The binder covers a patch of a bacterial ASCH domain-containing protein where greasy helical side chains lie beside an arginine-rich edge and loops bearing histidines. The binder is a 63-residue minibinder whose first helix runs across this patch.

Target: MVSIARLPFLHGRSSVLVYNDRSAILSSFWKLVIMSQYPEKTCSIDRLIRHPKLIETAKSGVKTQQRRDGVYAWPGEVFELDGTAFVVTDLQRERLGDMTDEHAKAEGYPNLESYRALILSMHPGMTWEPEHLVWVHSFKIKQDD

Starting binder: QRFRRFLDHAFEMMEFLEELKSKKTPAEKRAFIRELAERDPELYAYATLNPEFRRIRAALERQ

The predicted pose of the binder on its target:
């Protein structure tokens, strides 16, 4: 039995497992490899997108990214928004200062100025710090049917 | 880096305010505000600085 695999280029935890009397050992190694590829979550995937307007824009296909301060999901994970299934396709770390109009559009906003203004308006007194690192969760509607 | 809740606070505030406005009665709104203060004191502290939240709370105090 060979347990060596190039796991960093595989998505999610759905990689094929070899089942035999050593399956417990393979499962342990697989878990360790998967954990080393992605940062630990700081919040549940269920909280990634909860505002009704953002859910609507995700279901329309306009919103394809959700930025958070921490990790809410790993690539390959599936989540539901009002009965529509999505799959996380990518997880990237970005600086707030590197956001563009196109990133704001992927968040479901017309441009960077509108996104930034809305974020700041929700907690007066907090500032837009360009060096602040955020996690970008990319996703798409799951095409199972 | 130290974990900084910048985006999370903004989105959680948006979500809280939307749900608060959807409550039908002053008693339900008061209960929902109390629930936030108990489960997430840090977010509640930011809510007390938010103008929309202040307006809602002031209206509830007049009732």
């Amino acid at each position: 039995m060979v347990s060596i695999a190039r796991l960093p280029f595989l998505h999610g935890r759905s990689s094929v497992l070899v089942y035999n009397d050593r399956s417990a050992i393979l499962s342990s190694f697989w878990k360790l490899v998967i954990m080393s590829q992605y940062p630990e979550k700081t919040c549940s995937i269920d909280r990634l997108i909860r505002h009704p307007k953002l859910i609507e824009t995700a279901k329309s296909g306009v919103k394809t990214q959700q930025r958070r301060d921490g990790v809410y999901a790993w690539p390959g994970e599936v989540f539901e928004l009002d009965g529509t299934a999505f799959v996380v396709t990518d997880l990237q770390r970005e600086r707030l200062g590197d956001m563009t109009d196109e990133h704001a559009k992927a968040e479901g906003y017309p441009n960077l100025e509108s996104y930034r203004a809305l974020i700041l308006s929700m907690h007066p007194g907090m500032t837009w710090e360009p060096e602040h690192l955020v996690w970008v969760h990319s996703f798409k509607i799951k095409q199972d049917d | 880096q130290r974990f900084r809740r910048f985006l999370d606070h903004a989105f959680e505030m948006m979500e809280f305010l939307e749900e608060l406005k959807s409550k039908k009665t002053p008693a339900e709104k008061r209960a929902f505000i109390r629930e936030l203060a108990e489960r997430d004191p840090e977010l509640y502290a930011y809510a007390t600085l938010n103008p929309e939240f202040r307006r809602i709370r002031a209206a509830l105090e007049r009732q």

All structures and shifts in binding described here are computed, and none has been checked by measurement. Each variant is built on the running best and compared with it. Changed residues belong to the binder, and the residues they touch belong to the target.

## Variant 1

Q: Leu7, in the first helix, touches Arg67, Arg68, Ile119 and Val134. Tyr46, in the third, rests on His123 and Met126. What do L7Y and Y46D do?

A: Predicted affinity is lower, so the starting design stays. Tyr7 adds a hydrogen bond to Tyr115, but Asp46 reaches only Pro124. Losing the ring at 46 may outweigh the gain.

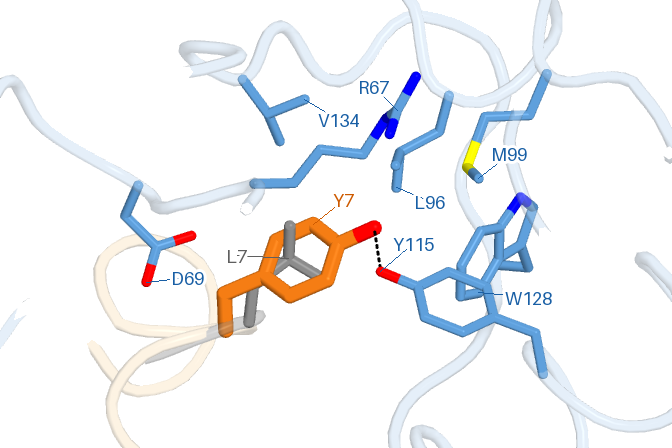
L7Y near target Arg67, Tyr115 and Val134, with the old side chain gray, the new one orange and target residues blue. Dashes in these pictures mark polar contacts in a single prediction; the discussion ignores those that don't recur across predictions.

## Variant 2

Q: Loop residue Arg4 grazes Asp69 and His132, and Leu49 grazes Pro124. Do R4H and L49E matter?

A: The score is about level, and neither is kept. Both replacements remain on the fringe, which probably explains the indifference.

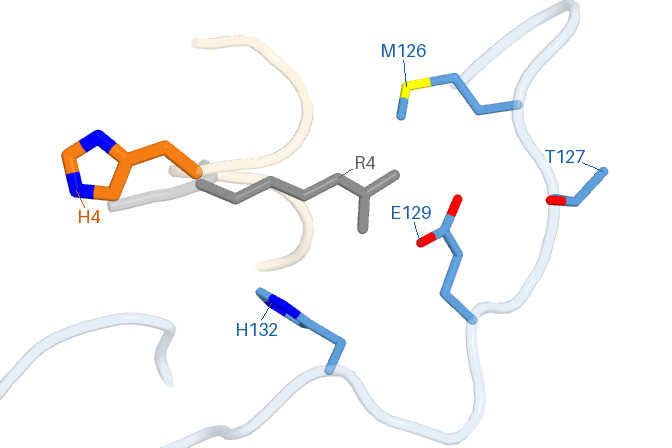
R4H near target Met126, Glu129 and His132.

## Variant 3

Q: Met13 leans on Met122, and Tyr46 on His123 and Met126. How do M13L and Y46F fare?

A: The variant is a better predicted binder and becomes the running best. Leu13 keeps Met122, while Phe46 meets both Met122 and His123. Wholly nonpolar side chains plausibly suit this methionine, though neither change can be credited alone.

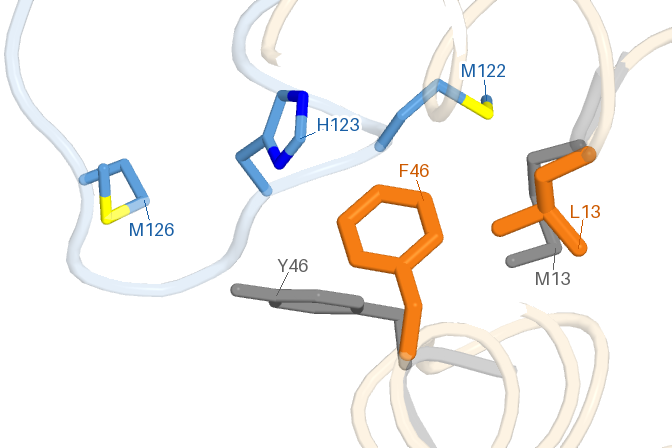
Y46F and M13L beside target Met122, His123 and Met126.

## Variant 4

Q: Glu15 touches Arg50 and His51 and forms a salt bridge with Arg68. Glu18 lies against His51 and Pro52. What follows from E15T and E18Y?

A: Predicted affinity is higher, and both are carried forward. Thr15 gives up the salt bridge, but binder Glu12 now pairs with target Arg50 and Arg68. Tyr18 extends to Lys53. The ring may cover this loop better while Glu12 takes over the charge pairing.

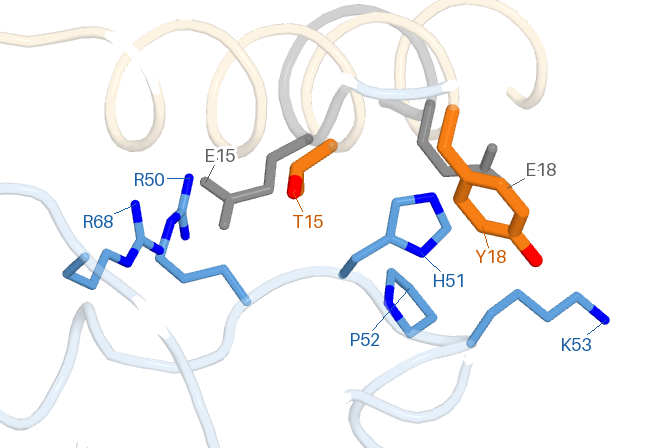
E15T and E18Y among target Arg50, His51, Pro52, Lys53 and Arg68.

## Variant 5

Q: Phe6 nestles among Leu96, Ile119, Leu120, Met126, Trp128 and His132, and Leu49 touches His123 and Pro124. What about F6P with L49Y?

A: This pair is superior by the score and joins the running best. Pro6 touches just Asp69 and His132, Tyr49 keeps leucine's partners, and binder Phe3 settles against target His123 and Gly125. The contacts do not readily explain the gain, though proline may steady the start of the helix.

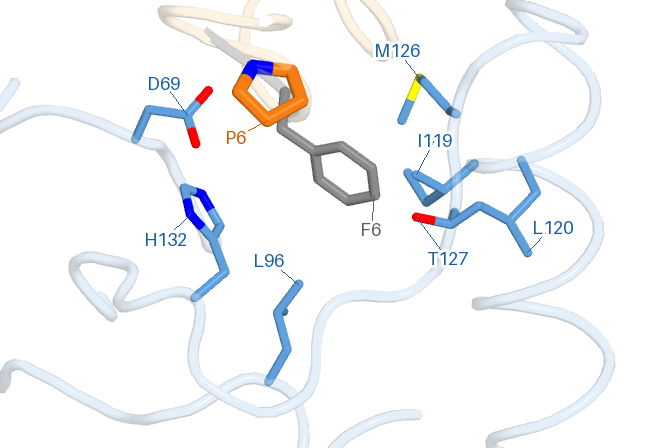
F6P near target Asp69, Ile119, Met126 and His132.

## Variant 6

Q: Pro6 sits by Asp69 and His132, and Ala10 against Ile119 and Met122. What happens with P6Q and A10W?

A: The variant is far inferior by the score and is dropped. It has no reliable modelled placement, so its contacts are unknown. Tryptophan may be too large for alanine's space.

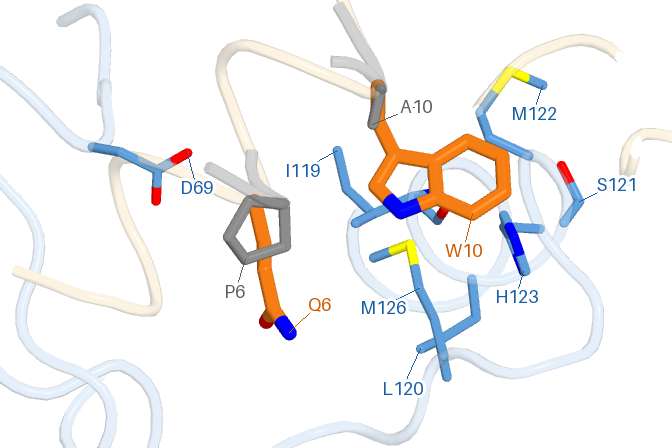
A10W and P6Q laid onto the earlier design's pose, near target Asp69, Ile119 and Met122.

## Variant 7

Q: Loop residue Phe3 covers His123, Gly125 and Met126, while Phe11 meets Leu54, Tyr115 and Ile119. How do F3L and F11H compare?

A: Predicted affinity is essentially unchanged, and the running best stands. Leu3 keeps the same partners. His11 hydrogen-bonds to Gln66 and touches Arg68, perhaps making up for the lost hydrophobic contact.

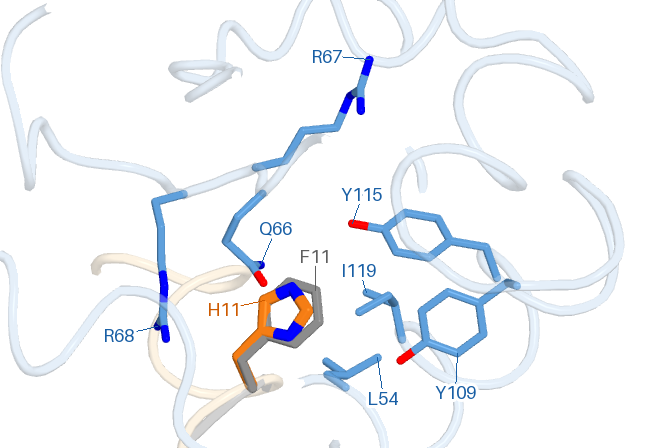
F11H among target Leu54, Gln66, Arg68 and Tyr115.

## Variant 8

Q: Pro6 borders Asp69 and His132, and Glu12 forms salt bridges with Arg47, Arg50 and Arg68. What do P6V and E12K bring?

A: They give a much poorer predicted binder and are discarded. The binding position is uncertain. Lysine facing those arginines would probably be repelled, and losing proline may also hurt.

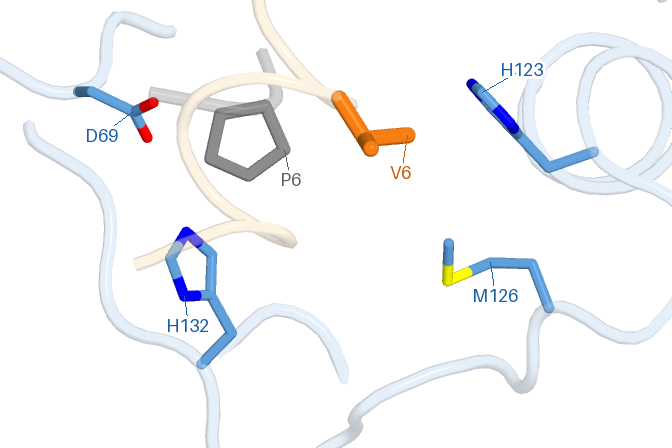
P6V near target Asp69, His123, Met126 and His132.

## Variant 9

Q: Leu13 touches Met122, and Phe46 now spans Met122, His123 and Met126. Where do L13F and F46M lead?

A: Predicted affinity is much lower, so neither stays. Phe13 still meets Met122, but Met46 retains only His123. A flexible chain may cover this patch less well than a ring, and extra bulk at 13 could add to the cost.

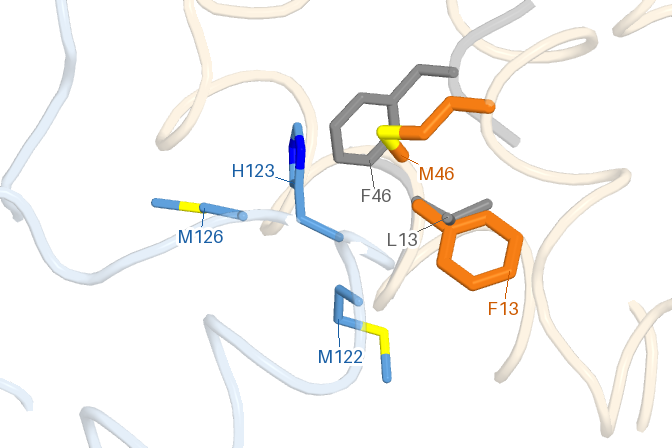
F46M and L13F beside target Met122, His123 and Met126.

## Variant 10

Q: Loop residue Arg5 lies against Asp69, and Ala10 against Ile119 and Met122. What is the effect of R5K and A10S?

A: The score hardly moves, and the running best is retained. Both replacements keep their partners, presumably because lysine preserves the charge and serine stays small.

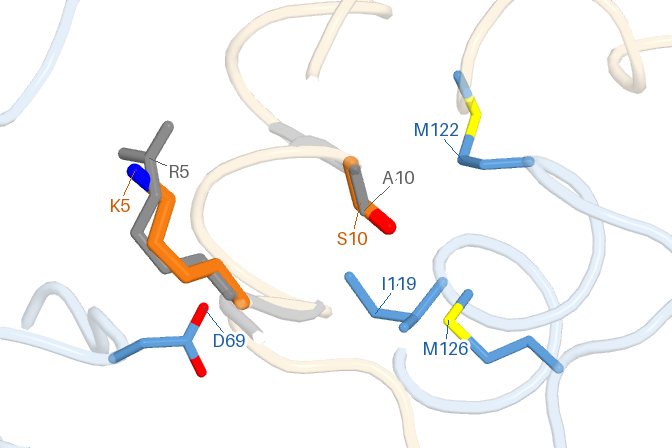
A10S and R5K near target Asp69, Ile119 and Met122.

## Variant 11

Q: Met14 rests on Leu118, Ile119 and Met122, and Phe46 on Met122, His123 and Met126. How does M14Y with F46M turn out?

A: It is a poorer predicted binder and is set aside. Tyr14 gains His51 and Leu54 but leaves Ile119. Met46 again holds only His123, making the missing ring a likely contributor.

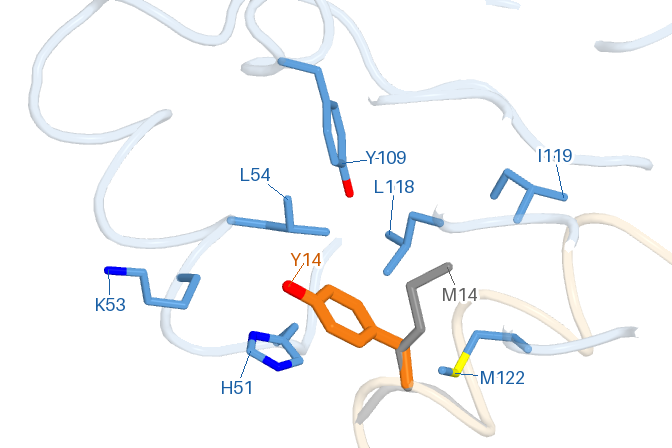
M14Y among target His51, Leu54, Leu118, Ile119 and Met122.

## Variant 12

Q: Leu7 touches Arg67 and Val134, with a backbone hydrogen bond to Asp69. Glu12 pairs with Arg47, Arg50 and Arg68. What comes of L7M and E12F?

A: By the score the variant is far inferior, and it goes no further. No dependable binding arrangement emerges. Phenylalanine cannot form glutamate's salt bridges, a plausible cause, although Met7 may share the blame.

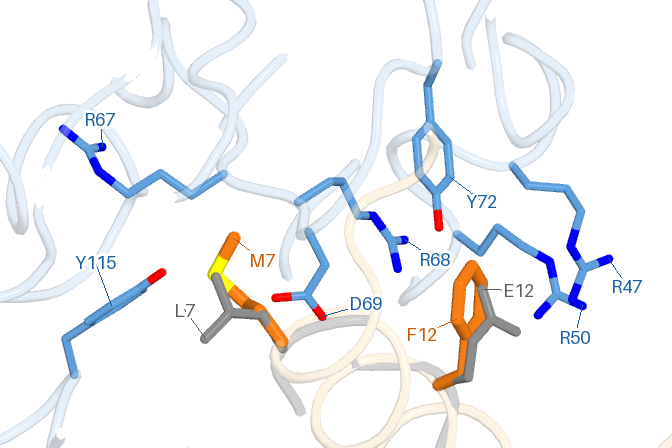
L7M and E12F laid onto the earlier design's pose, near target Arg47, Arg50, Arg67 and Arg68.

## Variant 13

Q: Phe11 contacts Leu54, Tyr115 and Ile119. Thr15 touches Arg50 and hydrogen-bonds to the His51 backbone. What do F11H and T15W do?

A: Predicted affinity stays about the same, and neither is adopted. His11 again bonds to Gln66, while Trp15 lies on Arg50 and loses His51. Both positions appear to allow some variety.

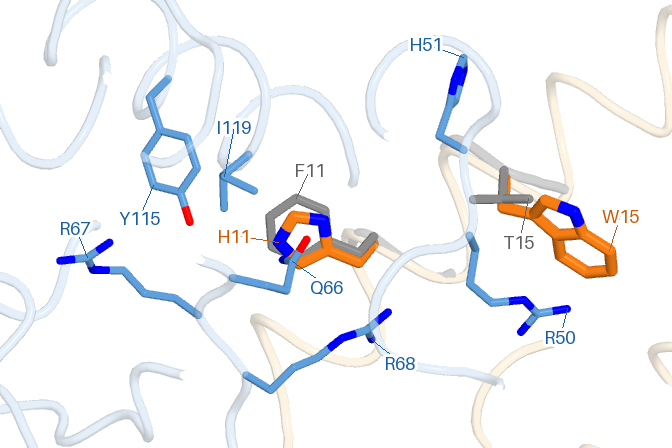
F11H and T15W near target Arg50, His51, Gln66 and Arg68.

## Variant 14

Q: Ala10 faces Ile119 and Met122, and Phe11 faces Leu54, Tyr115 and Ile119. How do A10Q and F11T perform?

A: The result is a far poorer predicted binder, which is not kept. Gln10 holds the same partners, but Thr11 touches only Arg68. Threonine offers neither phenylalanine's coverage nor histidine's bond to Gln66, and glutamine may crowd its site.

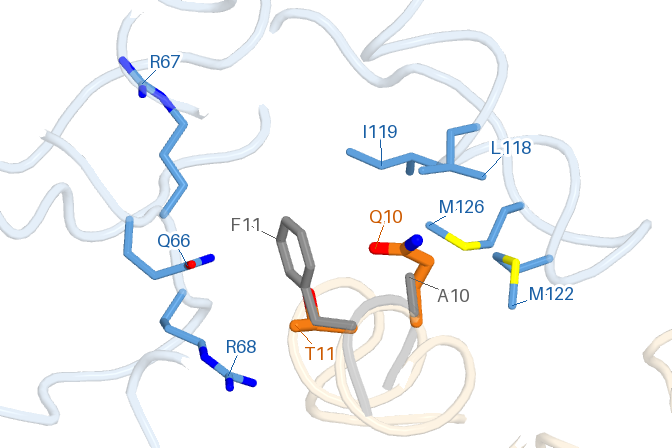
F11T and A10Q near target Arg68, Ile119 and Met122.

## Variant 15

Q: Leu7 sits against Arg67 and Val134. Binder Asn50, in a loop, hydrogen-bonds to the Met122 backbone. What about L7R and N50S?

A: Predicted affinity is far lower, and both are dropped. The model cannot place the binder with confidence. Arg7 would bring positive charge beside target arginines, and serine may be too short for asparagine's bond.

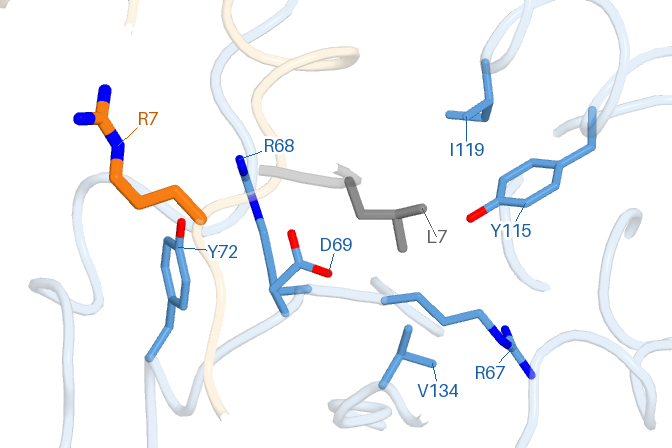
L7R laid onto the earlier design's pose, near target Arg67, Arg68 and Val134.

## Variant 16

Q: Pro6 touches Asp69 and His132, and Phe46 touches Met122, His123 and Met126. What follows from P6D and F46A?

A: This variant is much inferior by the score, leaving the running best in place. Asp6 sits close to the like-charged Asp69, and Ala46 makes no lasting contact. Repulsion and lost packing probably both count.

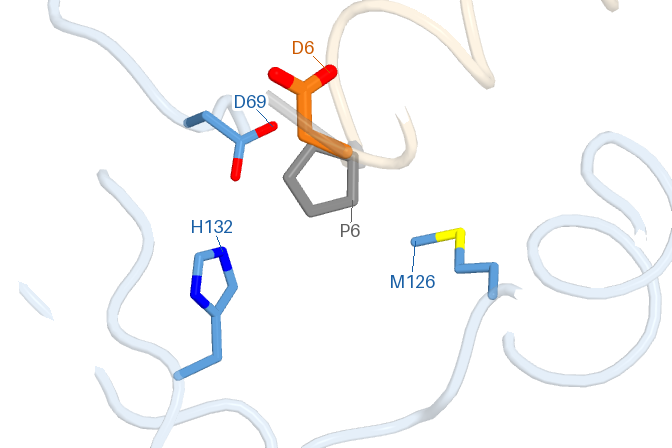
P6D near target Asp69, Met126 and His132.

## Variant 17

Q: Arg5 lies on Asp69, and binder Asn50 bonds to the Met122 backbone. How do R5N and N50I fare?

A: They make a much poorer predicted binder and are not carried forward. Its placement is too uncertain to read contacts. Isoleucine's side chain cannot hydrogen-bond and Asn5 lacks a positive charge, so either could be responsible.

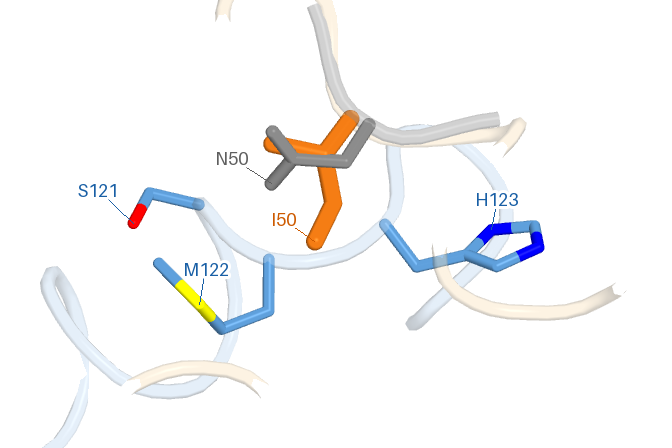
N50I laid onto the earlier design's pose, beside target Ser121, Met122 and His123.

## What this target wants

The overall best is variant 5, carrying F6P, M13L, E15T, E18Y, Y46F and L49Y. It is a far better predicted binder than the start, with a confidently modelled interface.

Final binder: QRFRRPLDHAFELMTFLYELKSKKTPAEKRAFIRELAERDPELYAFATYNPEFRRIRAALERQ

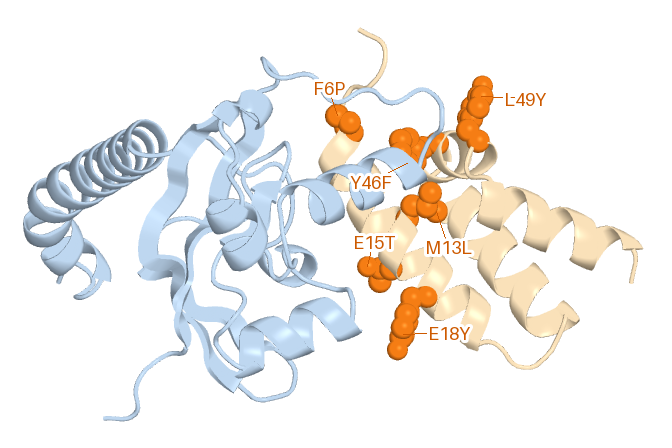
The final complex, with the target pale blue, the binder pale orange and side chains that differ from the start as orange spheres.

Because changes came in pairs, preferences at single positions are inferences. Around target Ile119 and Met122, the predictions favor a small binder residue at 10, nonpolar Leu13 and Met14, and a ring at 11, either phenylalanine or histidine. Binder Phe46 and Tyr49 cover the target's His123 loop, with Asn50 bonding to the backbone nearby.

Along the charged edge, they favor binder Glu12 facing the target's arginines and Leu7 against target Arg67 and Val134. Binder Asp8, never varied, pairs with target Arg68 and hydrogen-bonds to Tyr72. Pro6 suits one end of the helix, and Thr15 and Tyr18 meet the target's His51 loop at the other.

The predictions argue against bulk at binder position 10, positive charge at 7 or 12, and losing the ring at 11 or 46. Every variant that replaces Pro6, Glu12 or Asn50 is also a much poorer predicted binder, so these are best left in place.